Single mutations in a nanobody against a Burkholderiales DUF4352 protein

The target was a DUF4352 domain-containing protein from Burkholderiales.

Target sequence: MALAGLLMVAAPWVVWAQTNPAAAAEQSSSEQGVTVKVSAKSIGVAGSPWEFAVVLDTHSADLSDDLVQSATLTTDDGRTFKPTGWVGAPPGGHHREGVLAFDVPAPRPAAVELRIHRPGESAPRSFRWQL

Starting nanobody (VHH), numbered sequentially along the chain: QVQLVESGGGLVQAGGSLRLSCAASGFTGSISIMAWYRQAPGKEREWVAAIIVSDDSTRYADSVKGRFTISRDNAKNTVYLQMNSLKPEDTAVYYCNVLSRESTGKTVQYWGQGTQVTVSA

Structure prediction before any mutation:
């Protein structure tokens, strides 16, 4: 009878990277001749501004949006926020890009939705992130 | 007291280059976005470029894409605008702009005094 010795192999801890790189994924909405693209650049960190890069493109319209007034951020826990600022191209033209900023206090939500109500559109453009 | 101090403006011939700097100081909170705007004689102030501090991503107005580069020094709260292939149409006062979250939780935009850029034909 031979007893095989048990070798204790200390398994290295497998760190499942719980990375949800919401900031890397661009979302797009193309309606009524206007394309709106949004990327989350810095979201989910308490005490820091939440930032969304926004691009608007059209071949046929004037991009007259006042994005501070037309954008809204909602959270899965029922809170609603307006932008605290816009840094980017002013209203007008066929291409606009810049950054929308929001203050989102604790508690940290599990999901957020950015809604942009473009002038003359009946429904908002909607963009969603899981945190 | 928050201070934004632009430098590096001047007179340059068309096709030339200038580098603008903006030193930001006196902030009680964190800077989130640094940007450049310009105002030409008889025109409204227009946005030129922005850099997002969290990931250093950059955005540009169409009129300057491929010619201008925004960058920052991550240690000094300083933003730069490298302006290449300058045209007479780039003649303007250039303003530094900073979006900051103050320690009070308020988000505030700050403006510098501006620096003149003149591009001769």
């Amino acid at each position: 009878m031979a007893l095989a010795g048990l070798l204790m192999v200390a398994a290295p801890w497998v760190v499942w990277a719980q990375t949800n790189p919401a900031a890397a994924a661009e979302q797009s909405s193309s309606e009524q001749g206007v394309t709106v693209k949004v990327s989350a650049k810095s979201i989910g960190v308490a005490g820091s501004p939440w930032e969304f890069a926004v691009v608007l493109d059209t071949h046929s319209a004037d991009l007259s949006d006042d994005l501070v007034q037309s954008a809204t951020l909602t959270t899965d826990d029922g809170r609603t926020f307006k932008p605290t600022g816009w840094v980017g191209a002013p209203p007008g033209g066929h291409h606009r890009e810049g950054v929308l900023a929001f203050d989102v206090p604790a508690p940290r939500p599990a999901a957020v939705e950015l809604r942009i109500h473009r002038p003359g559109e009946s429904a908002p453009r909607s963009f969603r992130w899981q945190l | 007291q928050v201070q934004l101090v632009e430098s590096g403006g001047g007179l340059v011939q068309a096709g030339g280059s200038l580098r603008l700097s903006c030193a930001a100081s006196g902030f009680t909170g964190s800077i989130s976005i640094m940007a450049w705007y310009r105002q030409a004689p008889g025109k409204e102030r227009e946005w030129v470029a922005a850099i997002i501090v969290s990931d250093d991503s950059t955005r540009y107005a169409d009129s300057v894409k491929g010619r201008f580069t925004i960058s920052r020094d991550n240690a000094k709260n300083t933003v730069y605008l490298q302006m290449n292939s300058l045209k007479p149409e780039d003649t303007a006062v250039y303003y530094c702009n900073v979006l900051s979250r103050e320690s009070t939780g308020k988000t505030v935009q700050y403006w510098g005094q501006g620096t003149q850029v003149t591009v001769s034909a």

All structures and outcomes were computed rather than measured, with each effect drawn from a comparison of predicted interfaces.

In trial 1, mutating I to M at position 33, in CDR1, was predicted to leave the nanobody less able to bind. I33 had rested against target E51, V87 and V99, whereas the variant could not be placed reliably on the target. The longer, more flexible methionine may have fitted poorly against these strand residues. The starting design remained the parent sequence.

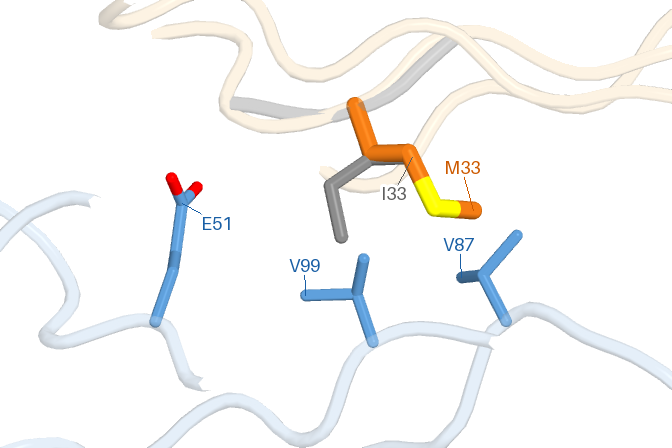
I to M at position 33, overlaid on the earlier design's pose, with the old side chain in gray, the new one in orange and target E51, V87 and V99 in blue. Only one of the repeated predictions is pictured each time, with dashes for its possible hydrogen bonds; some don't hold up in repeat predictions, and the text doesn't count them.

With S to Q at position 57, in CDR2, predicted binding suffered in trial 2. S57 had only grazed target K41. Glutamine can in principle accept a hydrogen bond from lysine, but the variant had no dependable binding geometry. Lack of room for the longer side chain was one possible cause, and the mutation was dropped.

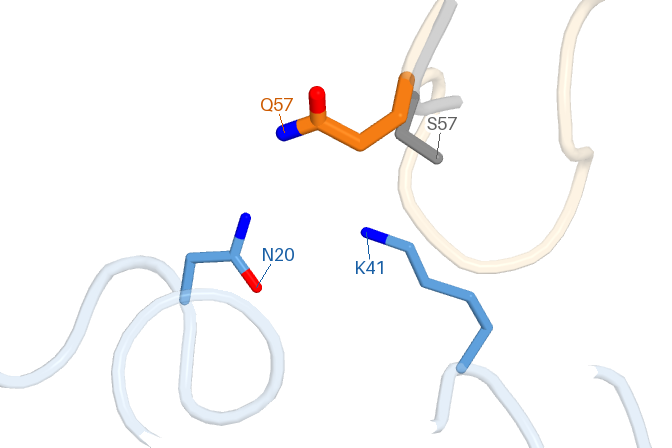
S to Q at position 57, with target N20 and K41.

Trial 3, T to F at position 107 in CDR3, seemed to hurt modelled binding severely. T107 had lain against target T84 and formed a hydrogen bond with target D103. Phenylalanine has no hydroxyl to offer the aspartate, and its ring was probably too bulky for the site. No convincing complex emerged, and threonine was retained.

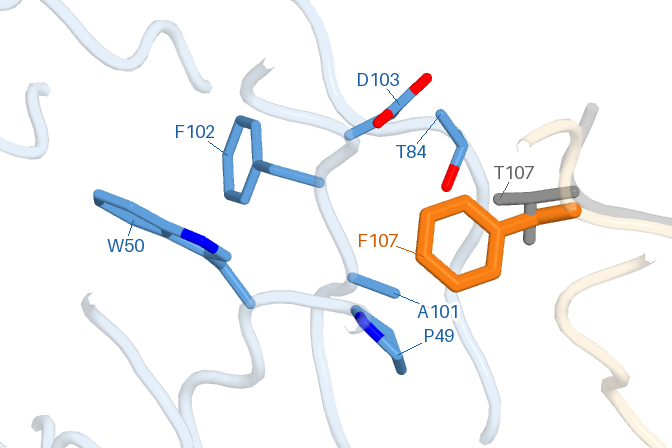
T to F at position 107, with target P49, W50, T84, A101, F102 and D103.

What S to T at position 32, in CDR1, produced in trial 4 was weaker predicted binding. S32 had touched target P49 and hydrogen-bonded to target E51, but the variant's placement was uncertain. Because threonine keeps the hydroxyl, its extra methyl group may have crowded the site or turned the hydroxyl away from the glutamate. The parent sequence kept serine.

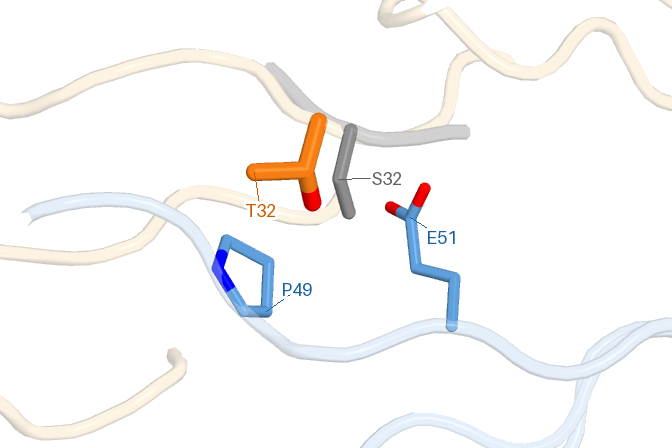
S to T at position 32, with target P49 and E51.

Trial 5 assessed I to R at position 52, in CDR2, and the computed effect was detrimental. I52 had packed against target K41 and V99, and the arginine variant settled into no trustworthy arrangement. Trading a hydrophobic side chain for a long cation probably spoiled the contact with the valine and brought a like charge near the lysine. The mutation was discarded.

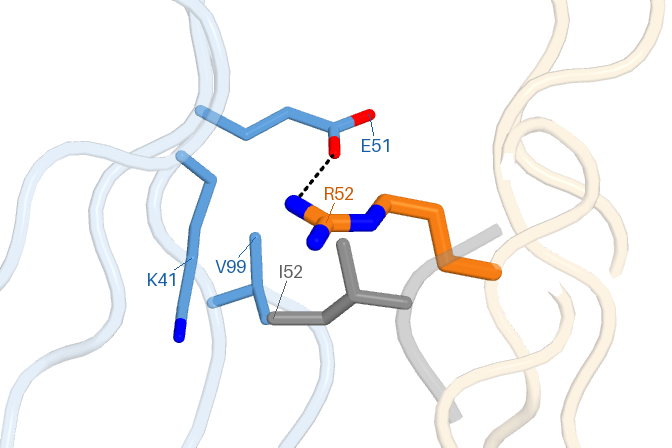
I to R at position 52, with target K41, E51 and V99.

Against the parent sequence, K to Q at position 106, in CDR3, was predicted to give a poorer binder in trial 6. K106 had made only marginal contact with target D103, yet the variant could not be positioned with confidence. A positive charge may have helped at a distance, although so faint a contact did not explain the result. Lysine stayed.

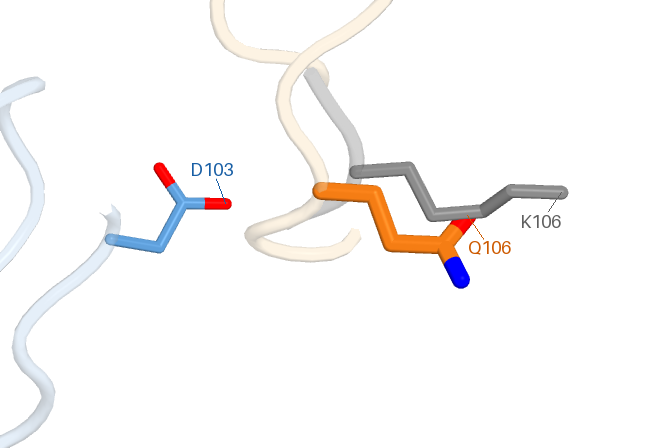
K to Q at position 106, with target D103.

In trial 7, mutating I to V at position 33, in CDR1, was predicted to leave the nanobody better able to bind. V33 kept the packing against target V87 and V99 but gave up isoleucine's contact with target E51, which gained a hydrogen bond from binder S54. Taken with the methionine result, this suggested that a compact hydrophobic residue could cover the valines while leaving the glutamate open to polar partners. This variant became the parent sequence.

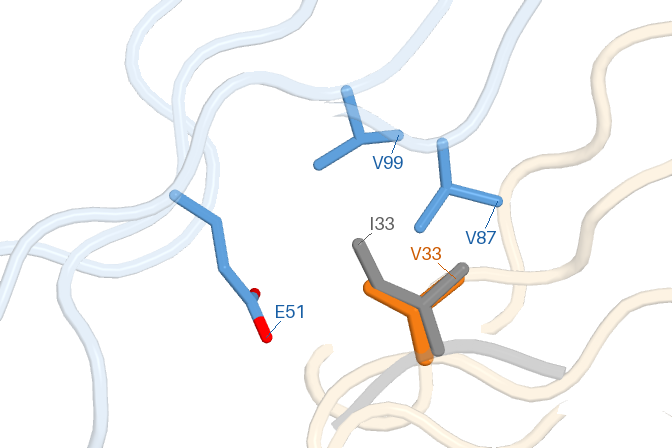
I to V at position 33, with target E51, V87 and V99.

With K to R at position 106, in CDR3, predicted binding suffered in trial 8. Arginine preserved the charge and, like lysine, only brushed target D103. Binder R101 gained a salt bridge to that aspartate relative to the parent sequence, which would ordinarily be favorable, so the contacts did not account for the decline. The mutation was not kept.

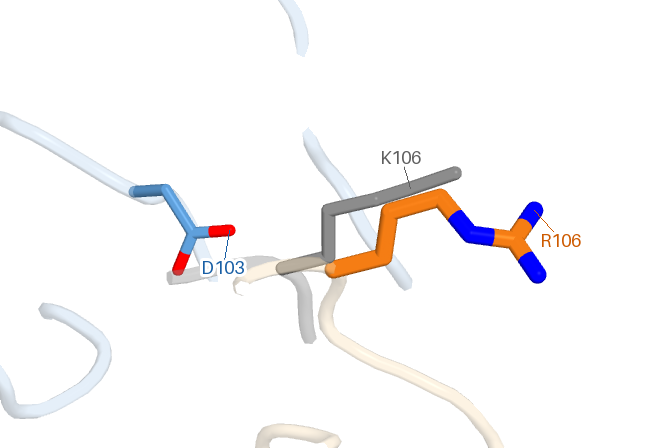
K to R at position 106, with target D103.

Trial 9, S to G at position 30 in CDR1, seemed to help modelled binding. S30 had skimmed the target loop at G47, S48 and P49, whereas glycine made no persistent contact. Elsewhere, the backbone of binder Y60 gained a hydrogen bond to target E97, and binder T107 lost its packing against target T84. Glycine's conformational freedom may have let CDR1 relax and the nanobody sit a little differently. G30 joined V33 in the parent sequence.

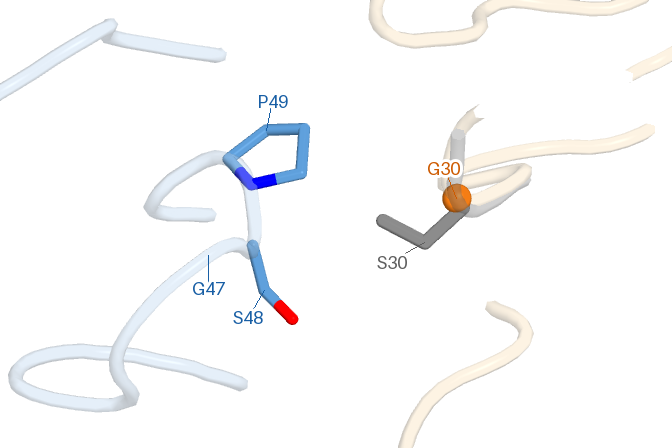
S to G at position 30, with target G47, S48 and P49.

What K to R at position 106 produced in trial 10, now alongside G30, was essentially unaltered predicted binding. Both side chains stayed at the fringe of target D103, and no other contact changed. The penalty seen in trial 8 did not recur, suggesting that it depended on the surrounding sequence or was not robust. The parent sequence was left as it stood.

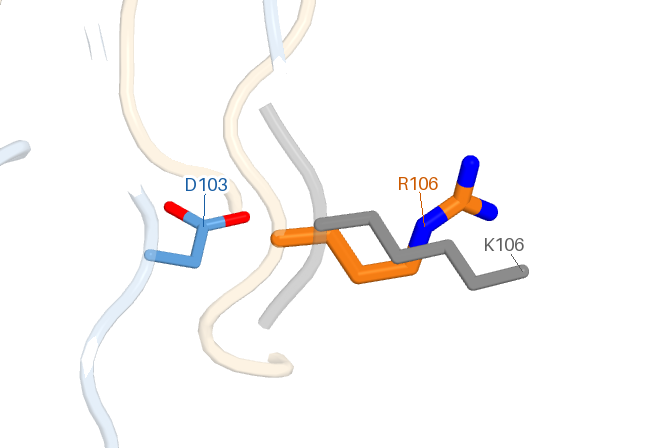
K to R at position 106, with target D103.

Trial 11 assessed T to S at position 107, in CDR3, and the computed effect was strongly detrimental. T107 had hydrogen-bonded to target D103 through both backbone and side chain. Serine kept the backbone bond and picked up packing against target T84, but the side-chain bond disappeared, as did the bond between the binder Y60 backbone and target E97. Since phenylalanine had also fared badly, the site appeared to need a small residue with a well-oriented hydroxyl, which threonine's branching may have supplied. T107 was retained.

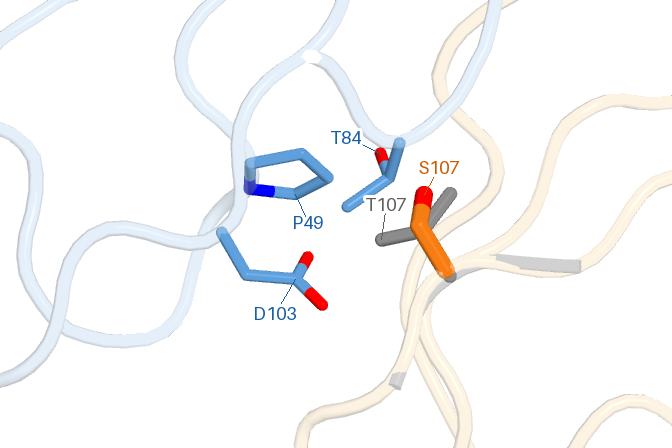
T to S at position 107, with target P49, T84 and D103.

Against the parent sequence, D to E at position 55, in CDR2, was predicted to give a much poorer binder in trial 12. D55 had formed a salt bridge with target K41, and the glutamate variant yielded no reliable complex. The charge was the same, so the added methylene probably displaced the carboxylate or made it too mobile. Aspartate stayed.

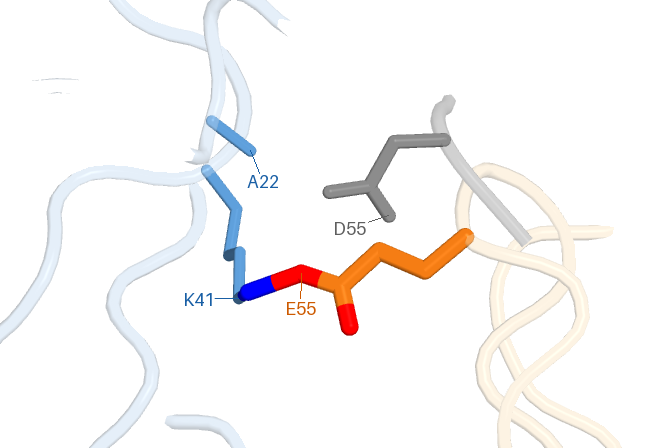
D to E at position 55, with target A22 and K41.

In trial 13, mutating R to Y at position 59, in CDR2, was predicted to leave the nanobody far better able to bind. R59 had lain against target E97 but held its positive charge close to target K41. Tyrosine kept the E97 contact and extended the packing to target A53 and V99. Binder S57 also gained a hydrogen bond to K41. In CDR3, binder R101 gained contact with target V104 and lost its hydrogen bond to the target S48 backbone, while binder L99 lost contact with target V87. The benefit plausibly came from relieving charge repulsion and laying an aromatic ring across the target's strands, although the trial could not separate these effects. Y59 was carried forward with G30 and V33.

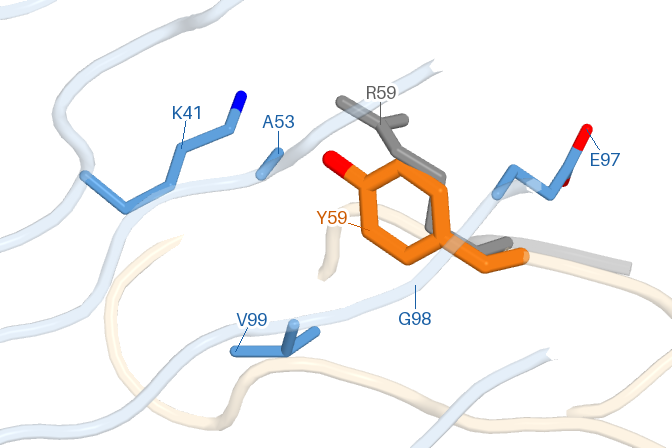
R to Y at position 59, with target K41, A53, E97, G98 and V99.

With V to A at position 108, in CDR3, predicted binding was largely unaffected in trial 14. Neither residue engaged the target consistently. Binder L99 regained its contact with target V87 while binder R101 lost its contact with target V104, shifts that may have offset each other. The parent sequence kept valine.

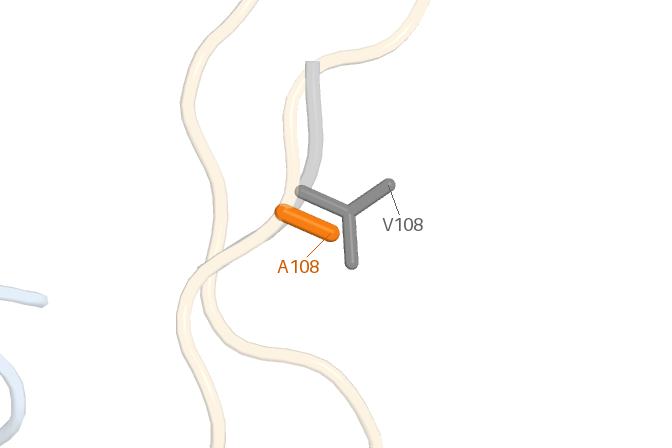
V to A at position 108, with no target residue near enough to be drawn.

Trial 15, K to R at position 106 in the parent sequence carrying Y59, seemed neutral for modelled binding. Once more, either side chain made only glancing contact with target D103. Arginine's broader charged group evidently found no additional partner, and the mutation was not adopted.

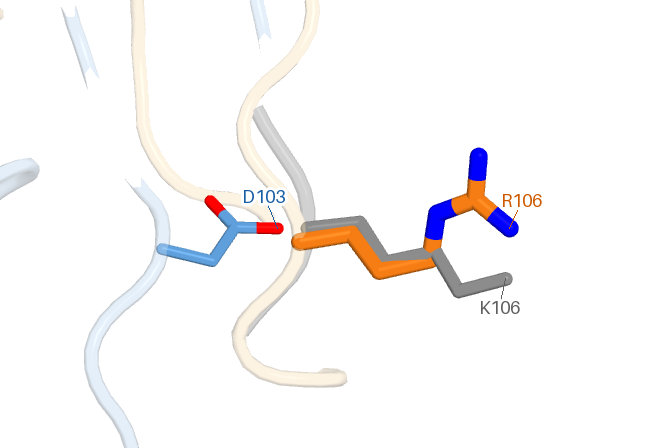
K to R at position 106, with target D103.

What T to A at position 58, in CDR2, produced in trial 16 was practically unaltered predicted binding. Threonine and alanine both lay just within reach of target E97. The hydroxyl and branching therefore appeared to contribute little here, in contrast to position 107. The parent sequence was unchanged.

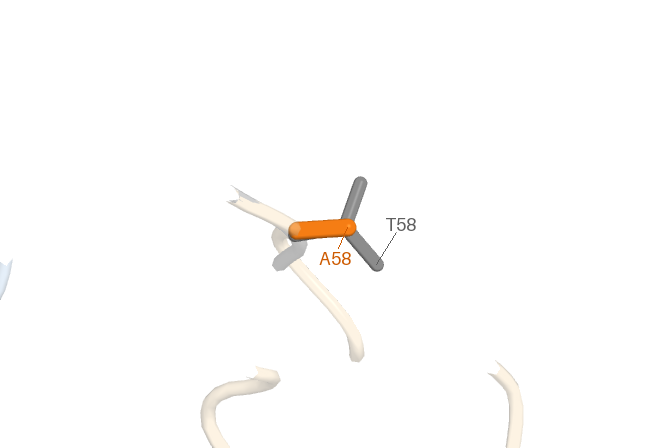
T to A at position 58, with no target residue near enough to be drawn.

Trial 17 assessed Q to N at position 109, in CDR3, and the computed effect was inconsequential. The shorter amide gave up glutamine's faint contact with target W86 and V87. Nearby, binder G105 gained a backbone-to-backbone hydrogen bond with target V104, binder K106 a salt bridge with target D103, and binder T107 a hydrogen bond to target T84. Binder V33, however, lost its packing against target V87 and V99. Polar gains in CDR3 may thus have been cancelled by hydrophobic losses in CDR1, and glutamine was kept.

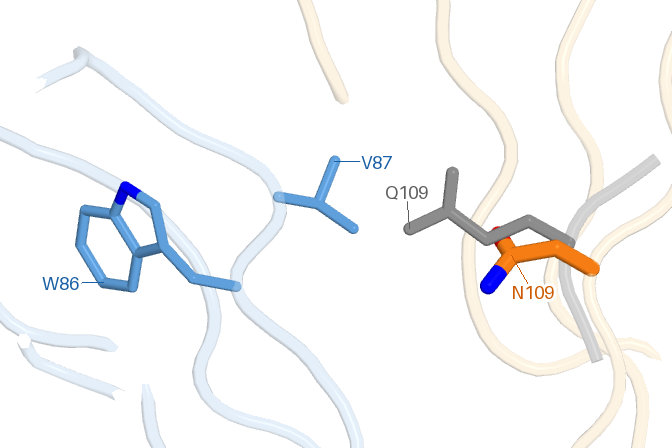
Q to N at position 109, with target W86 and V87.

Against the parent sequence, I to D at position 52, in CDR2, was predicted to give a poorer binder in trial 18. Aspartate lost isoleucine's packing against target K41 and V99 and placed a negative charge near target E51. Binder Y59 and K106 gained contacts with target G98 and D103, respectively, and binder T107 exchanged a hydrogen bond to target D103 for one to target T84. With both arginine and aspartate disfavored, position 52 appeared to call for hydrophobic packing rather than either charge. The mutation was discarded.

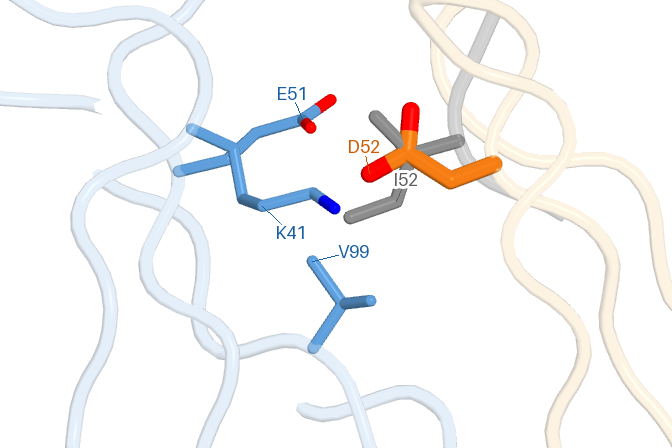
I to D at position 52, with target K41, E51 and V99.

The best design overall came from trial 13 and combined S to G at position 30, I to V at position 33 and R to Y at position 59. It was predicted to bind far better than the starting nanobody, and its interface was modelled with confidence.

Final sequence: QVQLVESGGGLVQAGGSLRLSCAASGFTGGISVMAWYRQAPGKEREWVAAIIVSDDSTYYADSVKGRFTISRDNAKNTVYLQMNSLKPEDTAVYYCNVLSRESTGKTVQYWGQGTQVTVSA

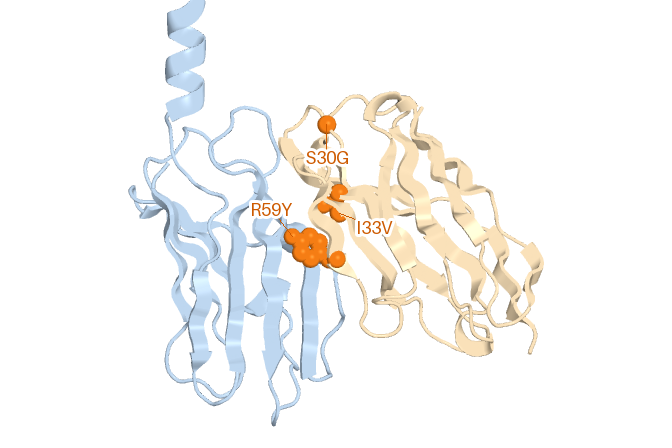
The whole final complex, with the target in pale blue, the binder in pale orange and the side chains that differ from the start as orange spheres.

Overall, the predictions favored a binder that covered the strand surface around target V99 with uncharged side chains: a compact valine at position 33, a hydrophobic isoleucine at 52 and, with the largest gain, an aromatic tyrosine at 59. Around this patch they favored short polar residues, with binder S32 bonding to target E51, binder D55 and S57 to target K41, and binder T107 to target D103. In the final complex, T107 also packed against target T84. Glycine was preferred to serine at position 30, and nothing tried at 106 improved on lysine.

Several untested positions also carried the modelled interface. In the binder framework, W47 lay against target G88, A89 and E97, the Y60 backbone bonded to target E97, D62 touched target H95, and K65 engaged both H95 and E97. Binder R101 rested against target G47, P49 and V104.

The predictions disfavored either charge at position 52, arginine at 59 beside target K41, and larger side chains at 32, 33, 55, 57 and 107. Even conservative exchanges at 32, 55 and 107 were costly, suggesting that these polar contacts depended on shape as well as functional group. The mutations tried at the peripheral positions 58, 108 and 109 were tolerated but offered no predicted gain.